Q: The target is the ferrous iron transporter FeoA-like domain-containing protein from Fundidesulfovibrio: MVPLKDCPEGSVVRIEDLHGDPLCRGRLCALGITPGVEARVCADGDCCRIRVRGGEFCLGAEMAGRVMVSHIREA

The starting binder is a nanobody, numbered sequentially along its chain: QLQLVESGGGLVQAGGSMRLSCAASGSLSNSISGWHRQAPGKQRELVAAIDDDIIYYDDSVKGRFTISRDNTKNTVYLQMNSLKVEDTAVYYCARTVFGRTIETYWGQGTQVTVSS

Predicted starting complex, target first:
């Protein structure tokens, strides 16, 4: 299990856990970034970009460090 | 009680641009600001959202719409470019405040109509 911010571009990951305080976790959950969700990692610009079914998120580095994932598939 | 006031909607030709604004009566701290839309006969859907650390776009609008905010004015914007007929909907701003309880406040909605 690794932080999302450390995942290489093109990785397909599963969200396993959310770290951080309850407000941080609540914001991620409200947007659908929750344990069990699959995402594709896209590296672009000043943020960690992930594509989740239906949309795309740009997460700041601190937030991306709090999203813990496991690899499903490498790019 | 938090109040949200939308402005900027109207009629526009396909390919055109429009900017929506949503002024809030209180601080944007500890909240997620978002734009939702509801086309006739469809469910309301989240189009874009923003907070201090997160920006979100639905796939149907990515690359065409830009959400932004001005914390000094407690205002959230949605810049809509390259508009398509399928973008026609009532657009609602929303703010979800994370406090002792999680509360979502909605604006009244503004009609956006894209003509071909």
């Amino acid at each position: 299990m690794v932080p999302l911010k450390d995942c290489p571009e093109g990785s397909v990951v599963r969200i396993e856990d959310l770290h951080g305080d309850p407000l941080c976790r609540g914001r991620l959950c409200a947007l659908g970034i929750t344990p069990g969700v699959e995402a594709r990692v896209c590296a672009d610009g000043d943020c960690c970009r992930i594509r989740v079914r239906g949309g795309e998120f740009c997460l700041g580095a601190e937030m991306a460090g709090r999203v813990m994932v496991s690899h499903i598939r490498e790019a | 009680q938090l109040q949200l006031v939308e402005s900027g909607g109207g009629l526009v030709q396909a390919g055109g641009s429009m900017r929506l604004s949503c002024a809030a009566s209180g601080s944007l701290s500890n909240s997620i600001s978002g734009w939702h839309r509801q086309a006739p006969g469809k469910q309301r859907e989240l189009v874009a959202a923003i907070d201090d650390d997160i920006i979100y776009y639905d796939d149907s609008v990515k690359g065409r719409f830009t959400i932004s905010r001005d914390n000094t004015k407690n205002t959230v914007y949605l810049q809509m470019n390259s508009l398509k007929v399928e973008d026609t909907a009532v657009y609602y701003c929303a703010r979800t405040v994370f406090g002792r309880t999680i509360e979502t406040y909605w604006g009244q909605g503004t009609q956006v109509t894209v003509s071909s």

A: Every structure and binding outcome here comes from prediction, not measurement.

Q: The binder's Asp58, in CDR2, only grazes the target's Gly54 and Gly55. Is predicted binding lower or higher after Asp58→His?

A: Neither; it is essentially the same, and the template stays. His58 grazes the same glycines, which suggests that this side chain contributes little.

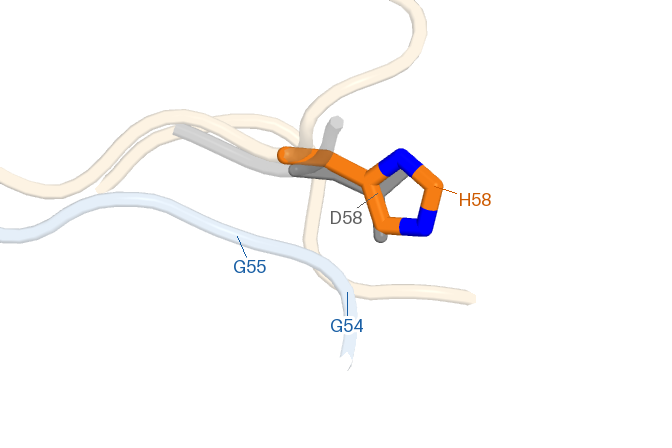
Asp58→His beside target Gly54 and Gly55, with the old side chain gray, the new one orange and target residues blue. In every panel, a dashed line is a polar contact in that particular model; the text counts only contacts that most of the models share.

Q: Ile32, in CDR1, rests against Arg27 and Leu31 on a target helix. If Ile32→Phe were the only difference from the template, would binding remain the same?

A: No, it is predicted to decrease. No reliable pose emerges, but a rigid ring may be too bulky for the space beside the helix.

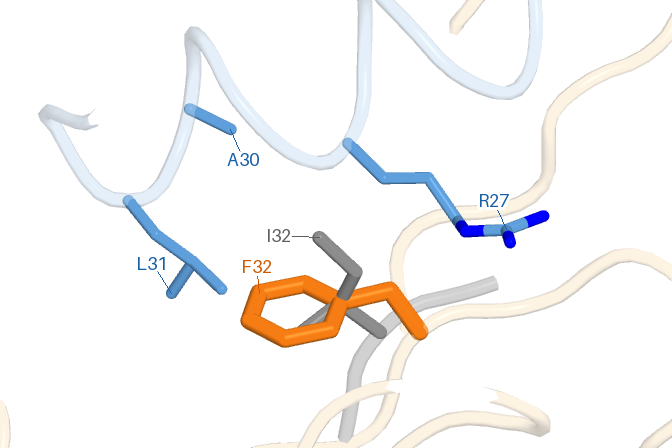
Ile32→Phe with target Arg27, Ala30 and Leu31.

Q: Asp53, in CDR2, forms a salt bridge with the target's Arg27, shares a backbone hydrogen bond with Gly60 and touches Met63. Would Asp53→Val bind better or worse?

A: Neither; the prediction is about the same, and the swap is not kept. The binder sits differently, with Val53 making no lasting contact, so this says little about whether the original pose can spare the aspartate.

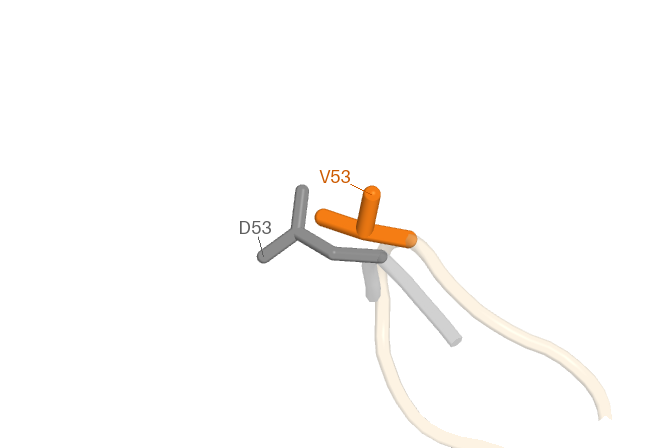
Asp53→Val, with the old binder laid onto the new pose and no target residue near enough to draw.

Q: The binder's Asp51, also in CDR2, pairs with target Arg27 just as Asp53 does. What is the expected outcome of Asp51→Ser/Asp53→Arg?

A: Likely greatly impaired, with no dependable pose. Removing both acids and placing a positive charge near Arg27 probably turns attraction into repulsion, though the two effects cannot be separated.

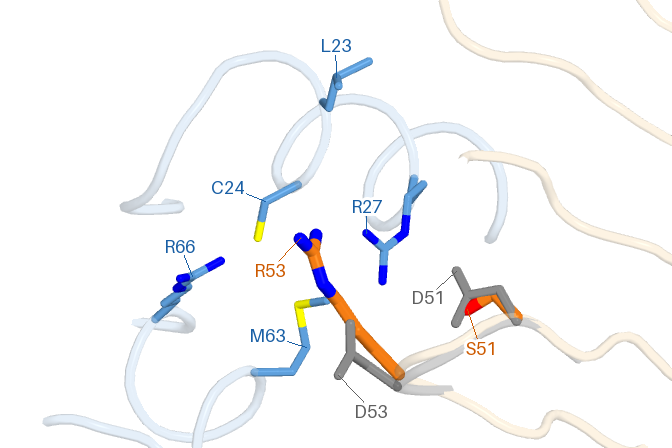
Asp51→Ser/Asp53→Arg laid onto the earlier pose, with target Leu23, Cys24, Arg27, Met63 and Arg66.

Q: Asp53→Thr/Asp58→His replaces one partner of target Arg27 and the aspartate beside the two glycines. Does this candidate enhance binding?

A: No, it reduces predicted binding. Thr53 keeps the contacts with target Gly60 and Met63 but loses the salt bridge, while His58 still skims the glycines. Since Asp58→His alone is neutral, the lost charge pair is the likely cost in this pose. Valine may escape that cost because the binder shifts.

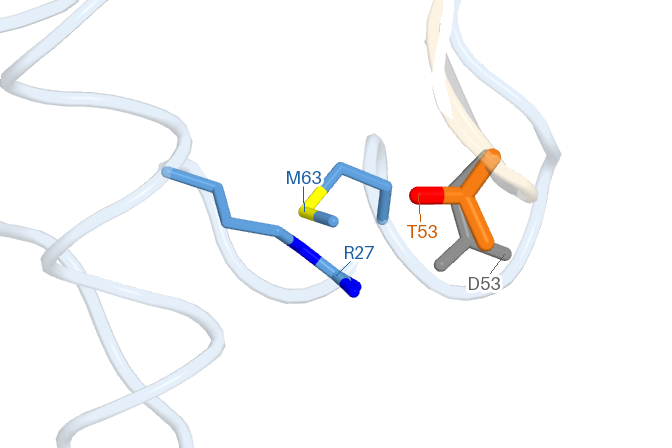
Asp53→Thr with target Arg27 and Met63.

Q: Tyr57, in CDR2, shares a backbone hydrogen bond with Glu56 on a target strand, and Thr96, in CDR3, has no stable contact. How does Tyr57→Ile/Thr96→Ile alter recognition?

A: Predicted recognition improves, and this candidate becomes the template. Ile57 keeps the backbone bond, Ile96 brushes target Ala30, and the binder's Ile54 gains contact with target Phe57. Isoleucine favors an extended backbone and may steady the strand pairing, but this pair alone cannot show which swap matters.

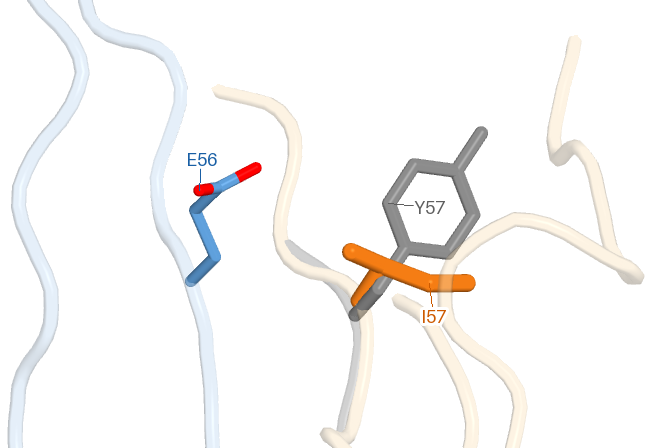
Tyr57→Ile with target Glu56.

Q: The binder's Ile32 lies against target Arg27 and Leu31, and its Ile57 bonds to Glu56. Is binding lower or higher after Ile32→Met/Ile57→Arg?

A: Much lower, by prediction. Both new residues keep those contacts, but the binder's Ile54 loses its packing against target Phe57, as does its Lys62 against target Glu56. The fit along the strand may loosen, and either swap could be responsible.

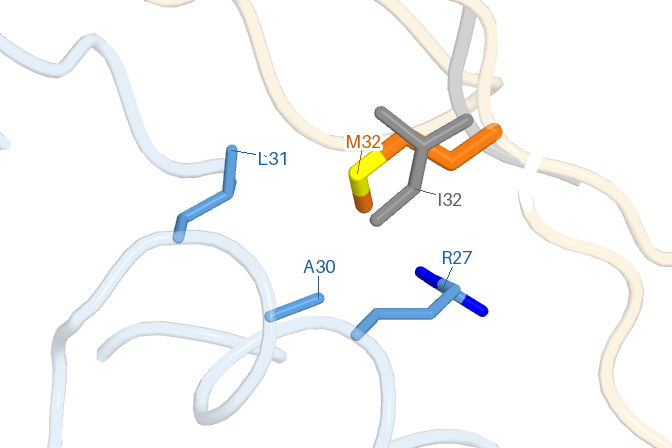
Ile32→Met with target Arg27, Ala30 and Leu31.

Q: Tyr56, in CDR2, lies on the target's Gly55 and Phe57. With Tyr56→Val as the only difference, would binding remain the same?

A: No, it is expected to decrease. The pose changes, and Val56 meets target Pro22 and Leu23 instead. Valine probably cannot replace the broad ring that covers the strand.

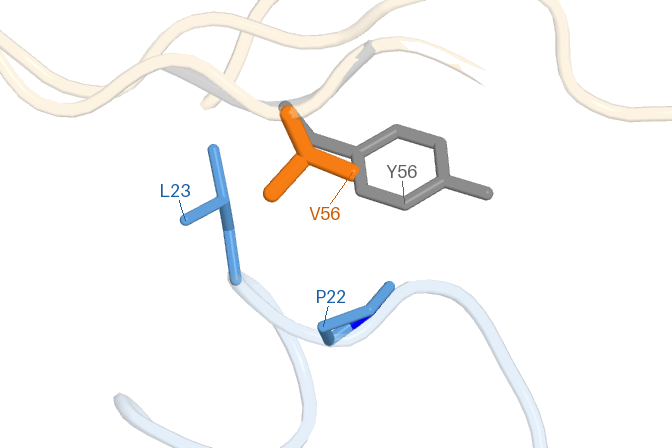
Tyr56→Val with target Pro22 and Leu23, the old binder laid onto the new pose.

Q: In CDR3, Ile96 brushes target Ala30, while Phe98 covers Leu23, Gly26, Arg27 and Ala30 on the helix. Would Ile96→Val/Phe98→Leu bind better or worse than the template?

A: Far worse, in the prediction. Val96 has no persistent contact, and Leu98 reaches Leu23, Gly26 and Arg27 only. Losing both contacts with Ala30 may matter, though neither swap can be blamed alone.

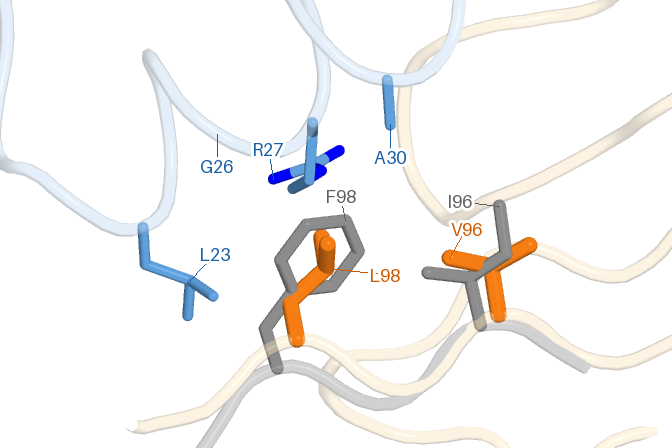
Ile96→Val/Phe98→Leu with target Leu23, Gly26, Arg27 and Ala30.

Q: Ile55, in CDR2, makes a backbone hydrogen bond with the target's Cys58. What is the expected outcome of Ile55→Met?

A: Likely improved, and the swap joins the template. Met55 keeps the bond and also settles against Cys58. Its longer, flexible side chain seems to add nonpolar contact that isoleucine does not provide.

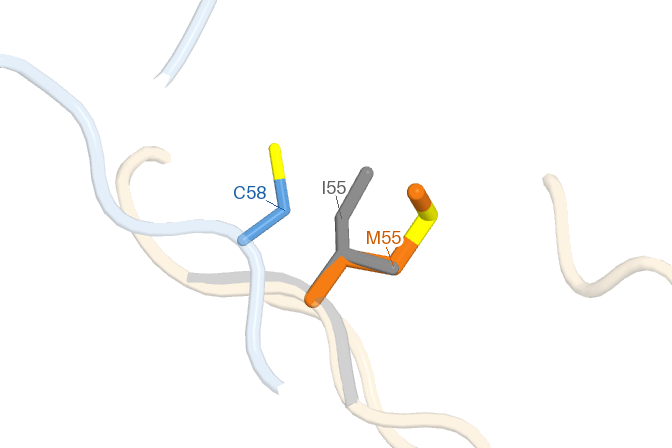
Ile55→Met with target Cys58.

Q: The binder's Asp53 engages target Arg27, Gly60 and Met63, and its Tyr56 covers Gly55 and Phe57. Does Asp53→Glu/Tyr56→Asn enhance binding?

A: No, predicted binding falls sharply, and no trustworthy pose is found. Glutamate keeps the charge but may place it poorly, while asparagine gives up the ring. Either or both could account for the loss.

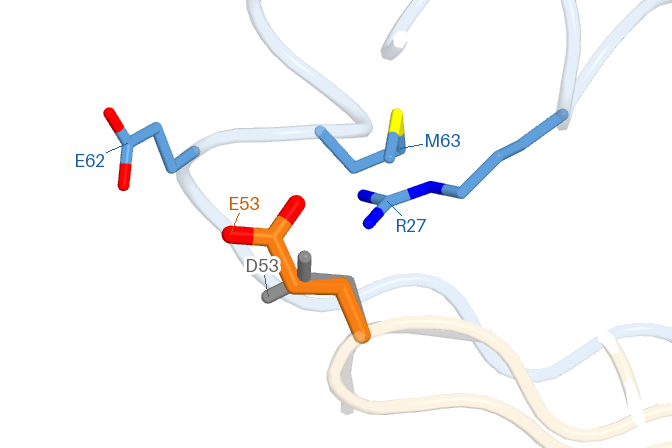
Asp53→Glu with target Arg27, Glu62 and Met63.

Q: How does Phe98→Glu, replacing the binder's ring over target Leu23, Gly26, Arg27 and Ala30, alter recognition?

A: Modelled recognition worsens greatly. Glu98 still touches Leu23 and Gly26 and hydrogen-bonds to the backbone of Arg27, but it forms no salt bridge and loses Ala30. Burying a charge on this largely nonpolar patch probably costs more than the bond returns.

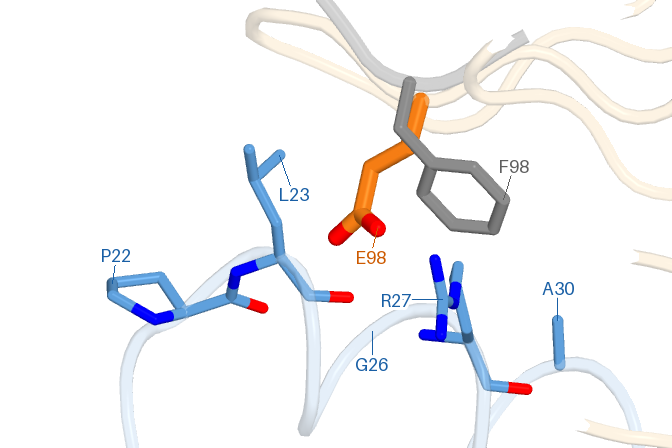
Phe98→Glu with target Pro22, Leu23, Gly26, Arg27 and Ala30.

Q: Is binding lower or higher after Tyr56→Lys, which replaces the binder's ring on target Gly55 and Phe57?

A: Lower, as computed. Lys56 keeps Phe57 and hydrogen-bonds to the backbone of target Leu31, but loses Gly55. The binder's Ile54 also gains contact with target Arg27 and Leu28. These additions apparently do not make up for a flat ring lying over glycine.

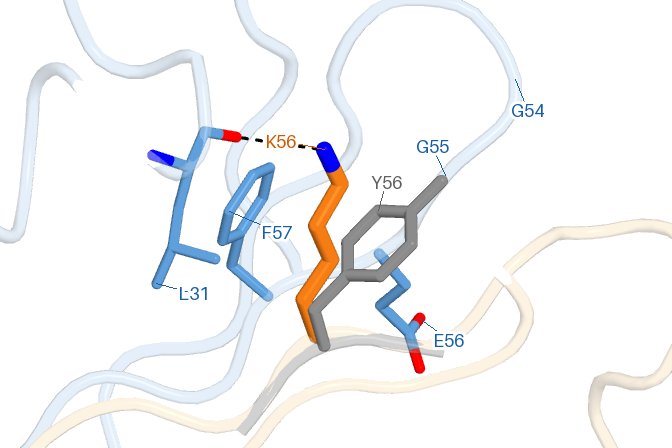
Tyr56→Lys with target Leu31, Gly54, Gly55, Glu56 and Phe57.

Q: In CDR1, Asn30 just reaches target Leu23, and Ile32 sits against Arg27 and Leu31. With Asn30→Arg/Ile32→Glu, would binding remain the same?

A: No, it is predicted to drop steeply. There is no convincing pose to inspect. Glutamate may be a poor neighbor for Leu31, and arginine may be repelled by Arg27, but neither effect is isolated.

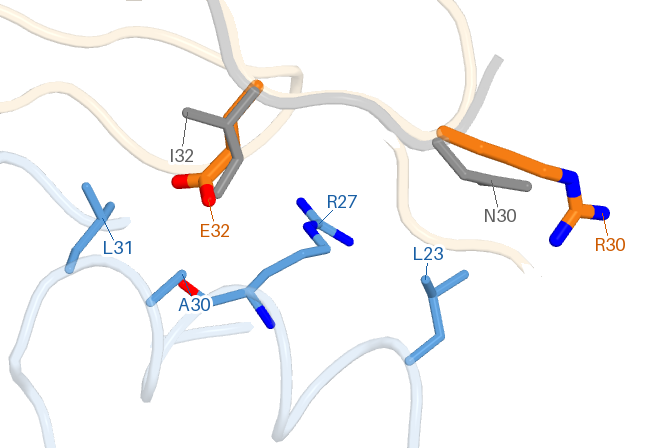
Asn30→Arg/Ile32→Glu with target Leu23, Arg27, Ala30 and Leu31.

Q: The binder's Ile57 holds the backbone bond to target Glu56. Would Ile57→Tyr, restoring the starting residue, bind better or worse?

A: Worse than the template, by prediction, so isoleucine has value of its own here. Tyr57 keeps the bond, and the binder's Tyr56 even gains contact with target Glu56, so the contacts do not explain the result. Backbone preference remains a possible reason.

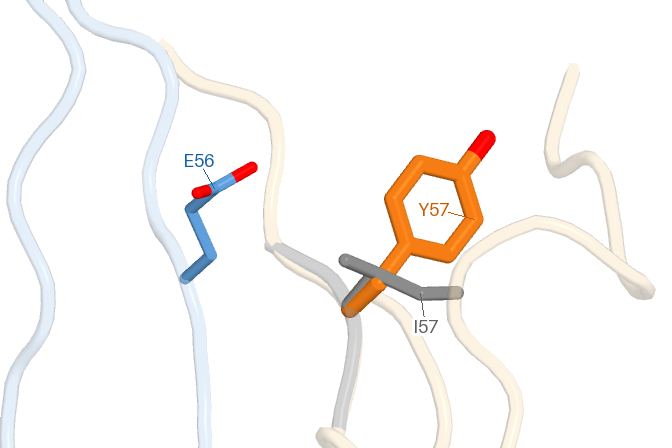
Ile57→Tyr with target Glu56.

Q: What is the expected outcome of Phe98→Val, again where the binder covers target Leu23, Gly26, Arg27 and Ala30?

A: Likely comparable, and the template keeps phenylalanine. Val98 touches only Gly26 and Arg27, while the binder's Ile54 picks up Arg27, perhaps compensating. The ring therefore seems dispensable, and a smaller residue at 98 does not by itself explain the loss with Ile96→Val/Phe98→Leu.

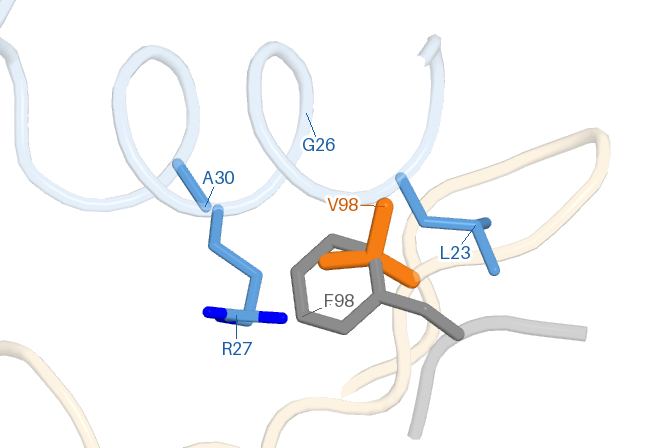
Phe98→Val with target Leu23, Gly26, Arg27 and Ala30.

Q: Which design is best overall?

A: The one carrying Ile55→Met/Tyr57→Ile/Thr96→Ile. It is predicted to bind far better than the start, with moderate confidence in its modelled interface. Its sequence is: QLQLVESGGGLVQAGGSMRLSCAASGSLSNSISGWHRQAPGKQRELVAAIDDDIMYIDDSVKGRFTISRDNTKNTVYLQMNSLKVEDTAVYYCARIVFGRTIETYWGQGTQVTVSS

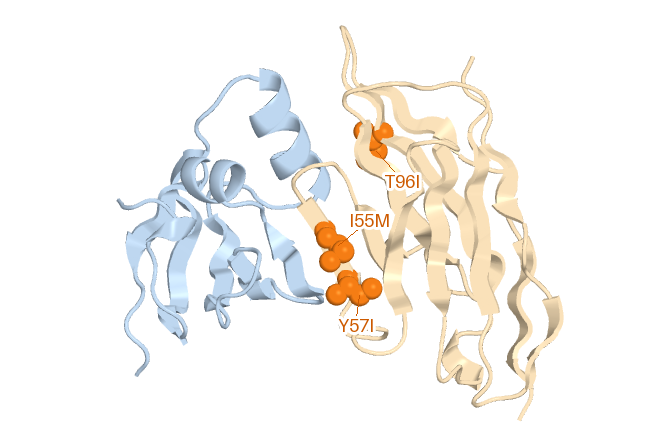
The final complex, with the target pale blue, the binder pale orange and the side chains that differ from the start as orange spheres.

Q: What does this target want from a binder?

A: The predictions favor a CDR2 that pairs its backbone with the target strand at Glu56 and Cys58. On the binder, they prefer methionine at 55 for added packing, the tyrosine ring at 56, and isoleucine at 57. The binder's Ile54 rests against target Leu31, Leu59 and Met63, and its framework Asp59 and Lys62 form salt bridges with target Arg51 and Glu56, though no swap tests these three.

Against the target helix, they favor binder aspartates at 51 and 53 to meet Arg27, isoleucine at 32, and a nonpolar residue at 98, where phenylalanine and valine fare alike. Ile96 is retained without its own contribution being isolated, and position 58 tolerates histidine.

They disfavor phenylalanine at 32, a negative charge at 98, losing the ring at 56, and giving up the salt bridges to Arg27 in this pose. Added contacts alone do not guarantee better predicted binding.